Mutating a nanobody against a DNA ligase BRCT domain

Target, the BRCT domain of Mycobacterium leprae DNA ligase: SVLPTCEGLTIVVTGSLAGFSRDDAKEAIVARGGKVAGSVSKKIAYVVVGDLPGYKYDKAVELGVPILNEDGFRLLLEQGPPVQQVVD

Starting nanobody: QVQLQESGGGLVQAGGSLRLSCAASGRTSVLSGMGWFRQAPGKEREFVTAIDWSYGYTNYADSVKGRFTISRDNAKNTAYLQMNSLKPEDTAVYYCAGSIFSHVRGPEQYPYWGQGTQVTVSS

Co-folded model of the target and the binder:
Amino acid sequence: SVLPTCEGLTIVVTGSLAGFSRDDAKEAIVARGGKVAGSVSKKIAYVVVGDLPGYKYDKAVELGVPILNEDGFRLLLEQGPPVQQVVD
Amino acid sequence: QVQLQESGGGLVQAGGSLRLSCAASGRTSVLSGMGWFRQAPGKEREFVTAIDWSYGYTNYADSVKGRFTISRDNAKNTAYLQMNSLKPEDTAVYYCAGSIFSHVRGPEQYPYWGQGTQVTVSS
């Protein structure tokens, strides 16, 4: 089983990811409690941007939706949304 | 696992200029956003500016718009803050910050921080 690191998050994936097919990215998000949407709106938590992302990238910028790259997506899947690091 | 190091702070007369640098090292490929916050004595840390690392979109706090310019050198994993027309109100510790997200303004959205560099603008 996997940790629910995407619980409560609706995510748009746009462009081509090197390490994920479209279906793989969707399955990874859903397996961790998230949802995948096809359109960018203010309800979207994050937009994952691969190569050649097209108009969805521009829409995310317009609406102020946080954008992450593929390596950041892998970190999100593993650890969930980041919090401010605590210095020990 | 991202480390950030600021440089370029100092003392400058009002109307003057300074350029800050922030070098990123470690697992920098996860970064989508890098930017600057500042904190004056007795005040909360506030957003100054950020740049989208891949596409170069910039975002500025209203108080610095037109006077400050953020830029990046992706080959060096370094962001720069050019501060012009400095005012005493710009006096603060300036912190470089990094995030896996771009287009975010809240300090809670930035997991990676430098140690800060003092900028003092005398009247």

The nanobody starts with CDR3 along the target's P66–L68 loop and nearby Y46 and P82. CDR1 meets target N69 and D71, while CDR2 faces the helix bearing target Y57 and V61. Numbering is sequential along each chain, without an antibody scheme.

All structures and outcomes here come from computer prediction, not experiment. Each design mutates the best design so far, initially the starting nanobody, and is compared with it.

1. Is S29L/V30I predicted to bind more strongly or more weakly? More weakly. In CDR1, S29 hydrogen-bonds to target N69 and D71, and V30 rests against D71. The variant has no reliable pose. Leucine cannot replace serine's side-chain hydrogen bond, but either mutation could be responsible.

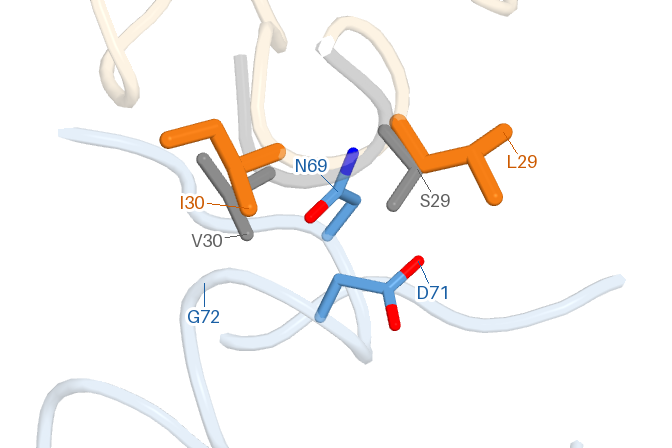
S29L/V30I near target N69, D71 and G72, with old side chains gray, new ones orange and target residues blue. Only one of the repeated predictions is pictured each time, with dashes for its possible hydrogen bonds; the description keeps to bonds found in a majority of the models.

2. Is Y55F/Y112V a poorer predicted binder than the starting nanobody? Yes, poorer. Y55 in CDR2 lies against target V49 and Y57, and Y112 in CDR3 against target Q85. One loses a hydroxyl and the other its ring, and the model cannot place the variant confidently.

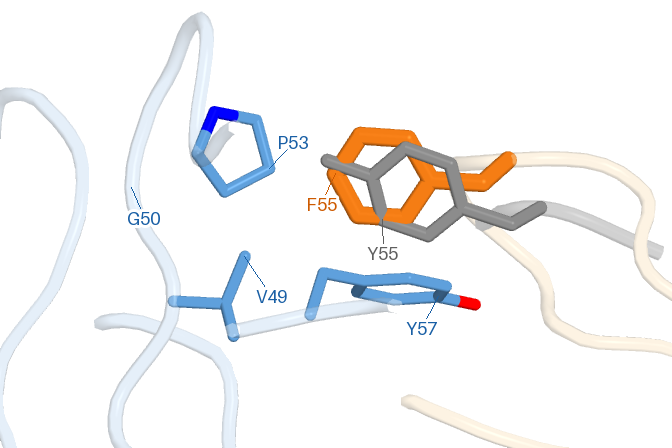
Y55F beside target V49, G50, P53 and Y57.

3. Does Y55A/H103F help, hurt or leave predicted binding unchanged? It helps. A55 gives up most of tyrosine's contact, only grazing target Y57. In CDR3, F103 meets target V61 and I67 as histidine did, and its nonpolar ring plausibly suits them better. Both mutations carry forward, with their separate effects unknown.

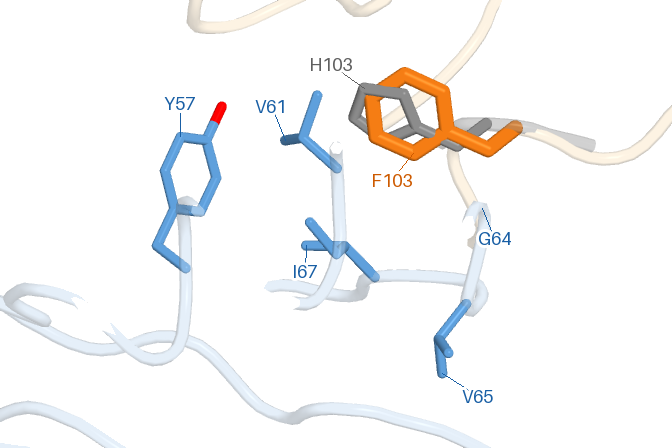
H103F beside target Y57, V61 and I67.

4. Stronger or weaker: what is expected of S32A/I100T? Much weaker binding, with no dependable pose. S32 in CDR1 brushes target I67–N69, and I100 in CDR3 sits against target G72. Removing a hydroxyl by the loop or adding one in place of nonpolar bulk could each be costly.

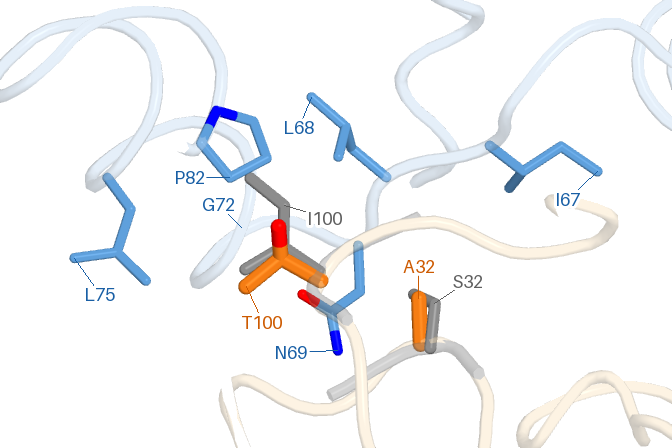
S32A/I100T near target I67–N69, G72, L75 and P82.

5. Does A55R/F103S/P107A make a poorer binder in the model? Yes, far poorer. R55 gains packing against target P53 and Y57 and a salt bridge to D58, while position 107 makes no steady contact either way. S103, however, touches target G64 instead of V61 and I67. Losing that hydrophobic cover may outweigh the gains.

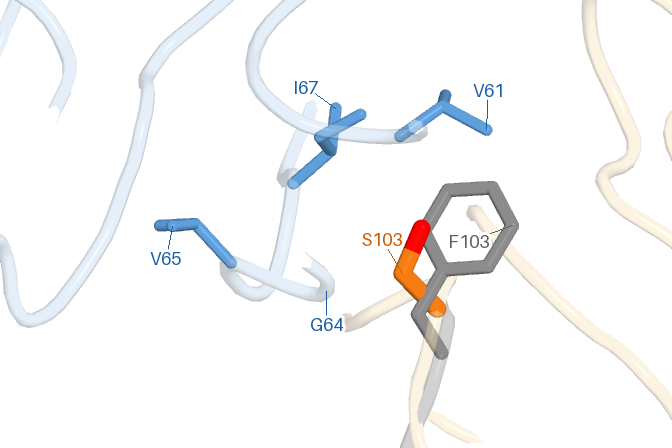
F103S beside target V61, G64, V65 and I67.

6. How does V30Q/D52M/A55V rate for predicted binding? It hurts badly, leaving the pose uncertain. Methionine cannot keep the hydrogen bond from CDR2's D52 to target Y57. Glutamine lengthens the side chain beside target D71, and valine adds bulk near target Y57, so several causes are possible.

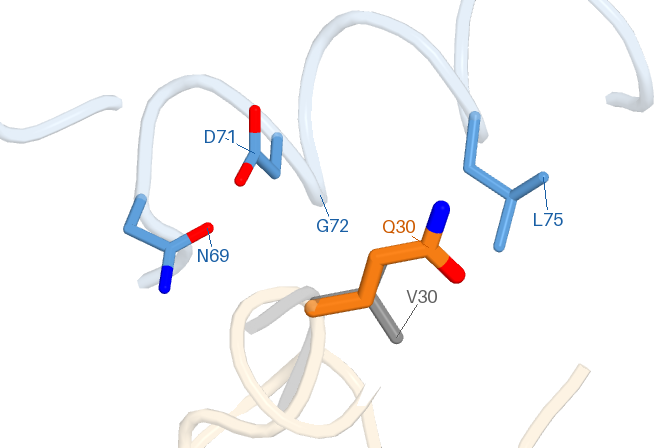
V30Q laid onto the earlier design's pose, near target N69, D71, G72 and L75.

7. Which word fits the predicted binding of V30F/S32K, stronger or weaker? Weaker, by a wide margin. V30 adjoins target D71 and S32 skims target I67–N69. Much larger side chains may crowd CDR1 against this surface, though there is no trustworthy pose to confirm it.

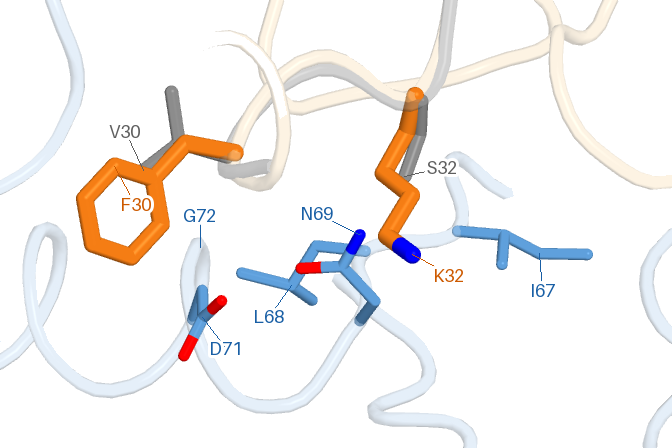
V30F/S32K laid onto the earlier design's pose, near target I67–N69, D71 and G72.

8. Is S29K/P107Q/Y112M expected to bind less well than the best design so far? Yes, far less well, with no settled pose. Lysine replaces the serine bonded to target D71, though its charge should suit an aspartate. In CDR3, P107 has no steady partner and Y112 only grazes target L75. These contacts do not explain the loss.

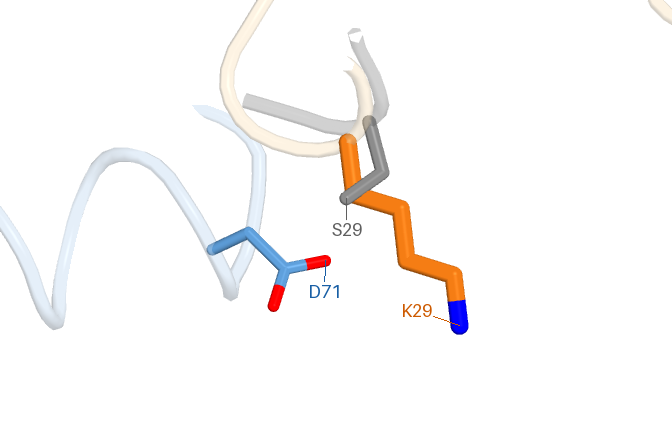
S29K beside target D71.

9. Is S54K/S102A/P107R modelled as helpful, harmful or neutral? Helpful. A102 keeps serine's backbone hydrogen bond to target I67 and adds packing against it, plausibly because a methyl group suits isoleucine. K54 in CDR2 now brushes target V49 and G50, and R107 brushes target Q84. All three carry forward and share the credit.

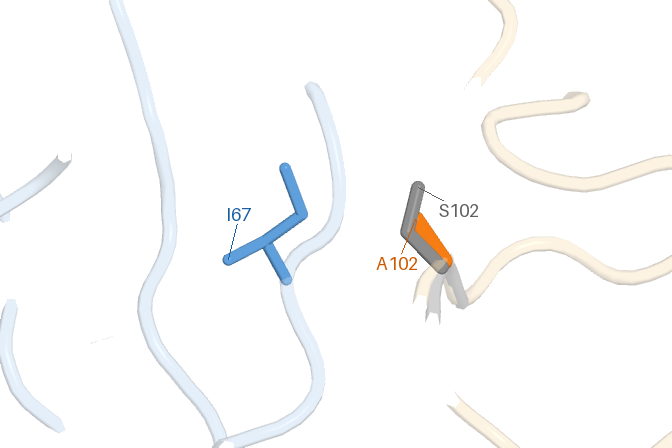
S102A beside target I67.

10. Should A55I/A102V bind more strongly or more weakly, by prediction? Much more weakly. In the best design so far, A55 nestles against target Y57 and A102 against target I67. Branched side chains may fit these close contacts poorly, but the variant's placement is too uncertain to tell.

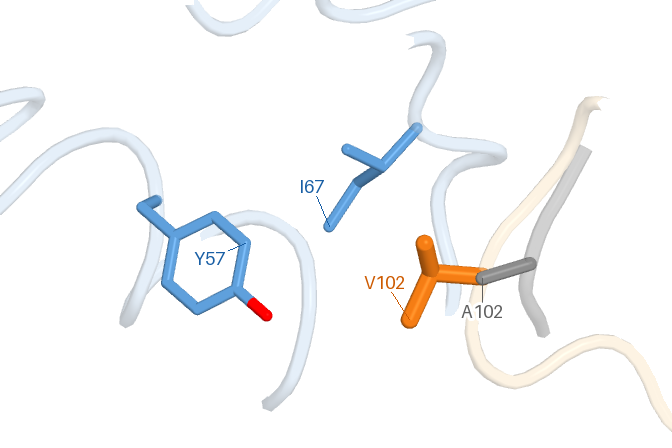
A102V near target Y57 and I67.

11. Is K54N/A102S/F103R a poorer computed binder? Yes, much poorer, and it has no reliable pose. K54's contact is light, and serine at 102 has been tolerated before. Suspicion therefore falls on arginine, which replaces the ring covering target V61 and I67 with a charge, although its effect is not isolated.

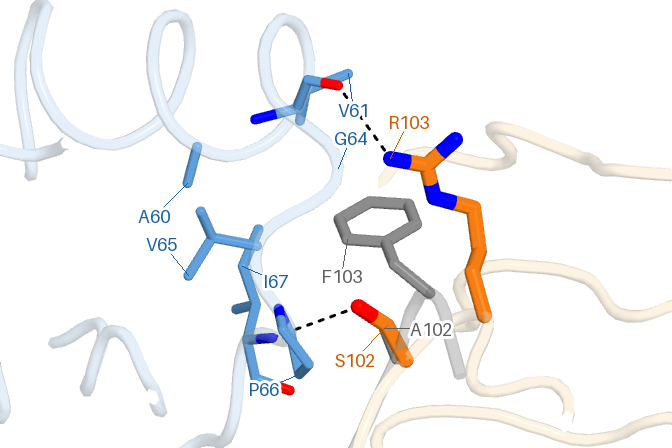
A102S/F103R near target V61, P66 and I67.

12. Rate S32W/I100M/F101Y: is it predicted to help, hurt or do neither? It hurts greatly, and no convincing pose emerges. Tryptophan removes the hydroxyl of S32, here bonded to the backbone of target N69. Methionine reshapes the contact with target G72. Tyrosine adds a polar tip where F101 lies among target Y46, P66, L68 and P82, a largely nonpolar patch.

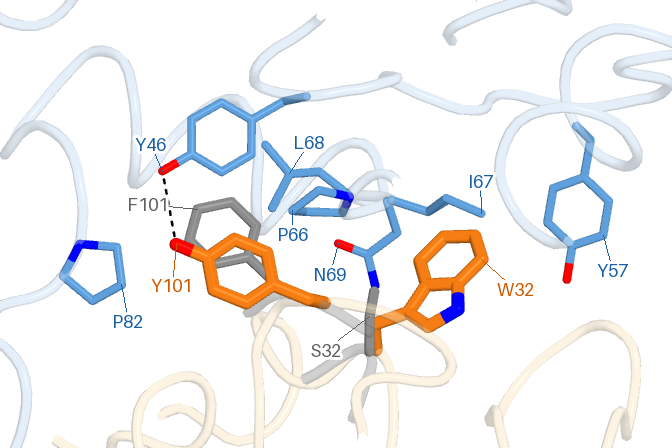
S32W/F101Y near target Y46, P66–N69 and P82.

13. Does the model make Y57L/A102T/V104T a stronger or weaker binder? Far weaker, with its position unresolved. The binder's Y57 loses the ring that meets target Y57 and V61. The threonines bring hydroxyls to where A102 touches target I67 and V104 touches target P66, which may suit these nonpolar partners poorly.

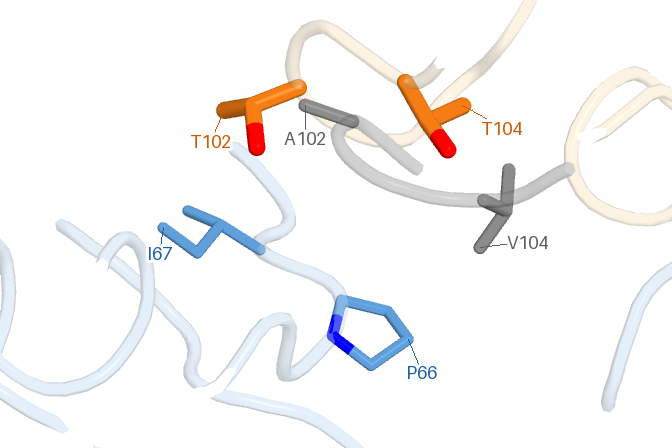
A102T/V104T beside target P66 and I67.

14. Is S29K/Y57D/P111M a poorer predicted binder than the best design so far? No, it is better. K29 keeps the backbone hydrogen bond to target N69 and lies against D71 instead of bonding to it. The binder's D57 has no steady contact, and M111 takes over proline's contact with target P82 in CDR3.

Elsewhere, binder R27 gains a salt bridge to target E78, and I100 moves from target G72 to L68 and P82, while S32 and D52 lose their hydrogen bonds. The gain may come from this rearrangement. All three mutations carry forward, including S29K, which fared poorly with different partners in design 8.

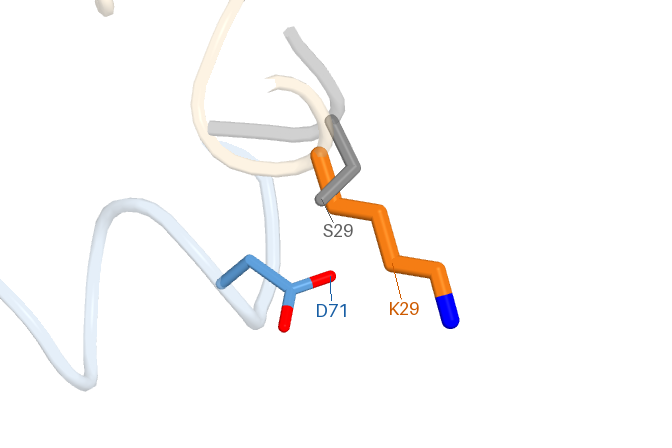
S29K beside target D71.

15. Is the computed effect of F101Y/A102I/E108T helpful, harmful or neutral? Harmful. Y101 retains target Y46, P66 and L68 but loses P82. I102 keeps both the bond and the packing with target I67, and CDR3 residue 108 trades a light touch on target Q84 for V87 and D88. The pose shifts, and although R27 reaches target L75, F103 leaves target Y57, V61 and I67. Added bulk at 101 and 102 may displace the loop.

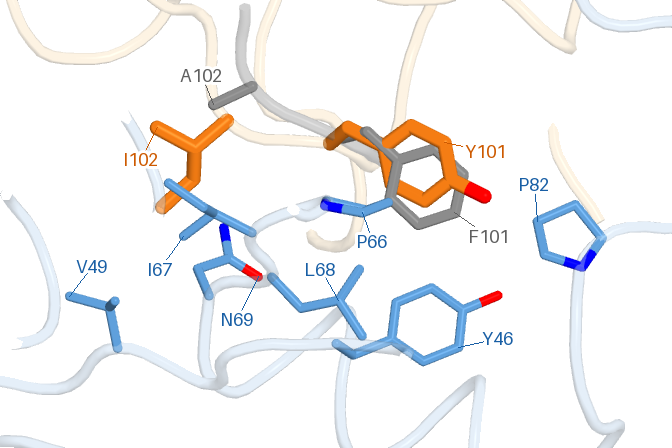
F101Y/A102I near target Y46, P66–N69 and P82.

16. Stronger or weaker: how is I100Y/A102N/E108G predicted to bind? Much weaker, with no dependable pose. Larger, more polar residues replace I100 against target L68 and P82 and A102 against target I67, a likely mismatch. Glycine also removes a side chain grazing target Q84 and may loosen CDR3.

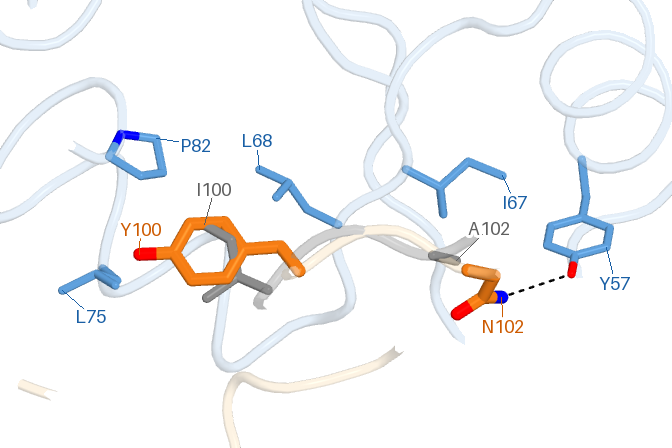
I100Y/A102N near target I67, L68, L75 and P82.

17. Is V30I/R107P/M111P expected to be a poorer binder? Yes, far poorer, and its pose is uncertain. R107 by now lies against target V87 and hydrogen-bonds to its backbone, a bond proline cannot donate. The design also enlarges V30 beside target D71 and L75 and restores proline opposite target P82. Both prolines were tolerated earlier, so context may matter.

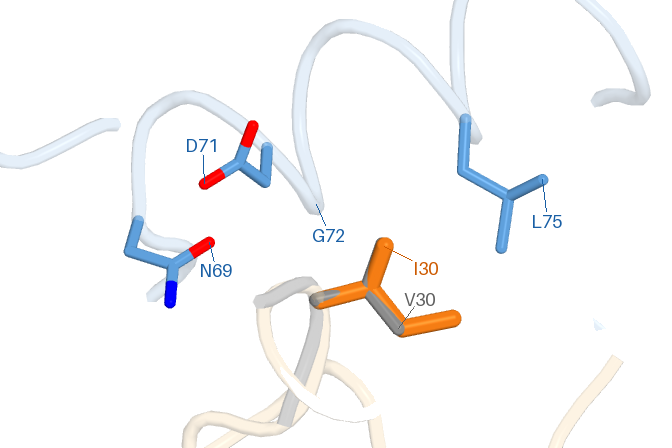
V30I near target N69, D71, G72 and L75.

18. Does S32F/I100F/F101L help or hurt predicted binding, or neither? It hurts severely, and the model cannot place it confidently. Rings replace S32 near target I67 and N69 and I100 against target L68 and P82, while position 101 loses its ring beside target Y46. All the new residues are hydrophobic, suggesting that shape matters too.

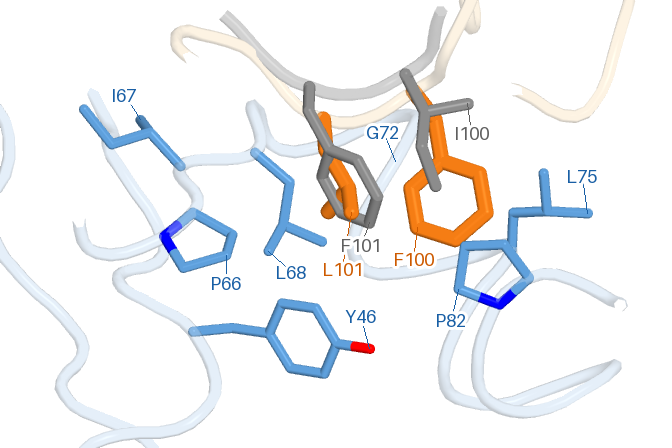
I100F/F101L near target Y46, P66, L68 and P82.

19. Is modelled binding stronger or weaker with F101I/R107W? Much weaker, with no reliable pose. Isoleucine may not span target Y46, P66, L68 and P82 as phenylalanine does. Tryptophan replaces the flexible arginine that reaches target V87. Either could account for the loss.

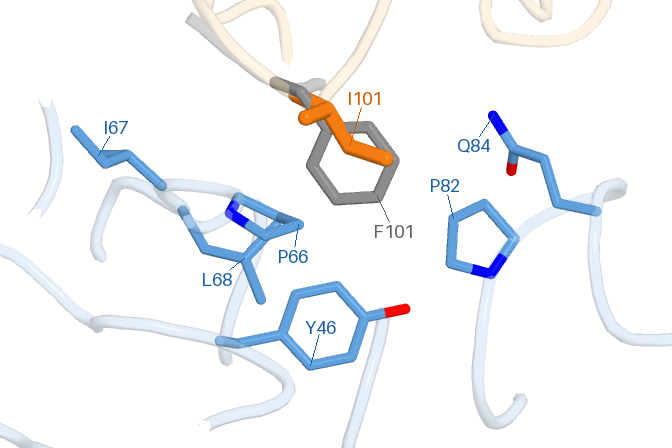
F101I near target Y46, P66, L68 and P82.

The best design overall is design 14, which carries S29K/S54K/Y55A/Y57D/S102A/H103F/P107R/P111M. It has a confidently modelled interface and is predicted to bind far better than the starting nanobody.

Its sequence: QVQLQESGGGLVQAGGSLRLSCAASGRTKVLSGMGWFRQAPGKEREFVTAIDWKAGDTNYADSVKGRFTISRDNAKNTAYLQMNSLKPEDTAVYYCAGSIFAFVRGREQYMYWGQGTQVTVSS

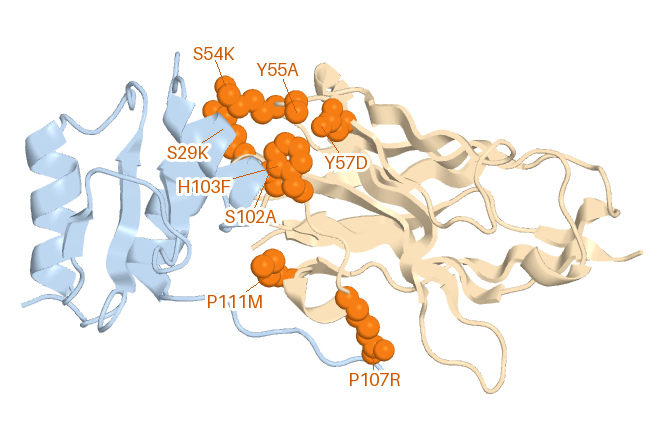
The whole final complex, with the target pale blue, the binder pale orange and side chains that differ from the start shown as orange spheres.

What does this target want? The predictions favor a hydrophobic CDR3 with a close fit: I100 against target L68 and P82, F101 across target Y46, P66, L68 and P82, a small A102 backbone-bonded to target I67, and F103 over target Y57, V61 and I67.

Around that core, they favor M111 on target P82 and R107 reaching target V87. Framework R45 also meets V87, and framework Q39 bonds to the backbone of target D88. In CDR1, they favor a compact V30 by target D71 and L75, a backbone bond from position 29 to target N69, and positively charged R27 opposite target E78. CDR2 can give up its tyrosines at 55 and 57, with alanine the favored choice at 55.

The predictions discourage bulk at 30, 32 and 102, serine or arginine at 103, and every replacement tried for I100 or F101. Because mutations always come in groups here, these preferences are inferences from combinations.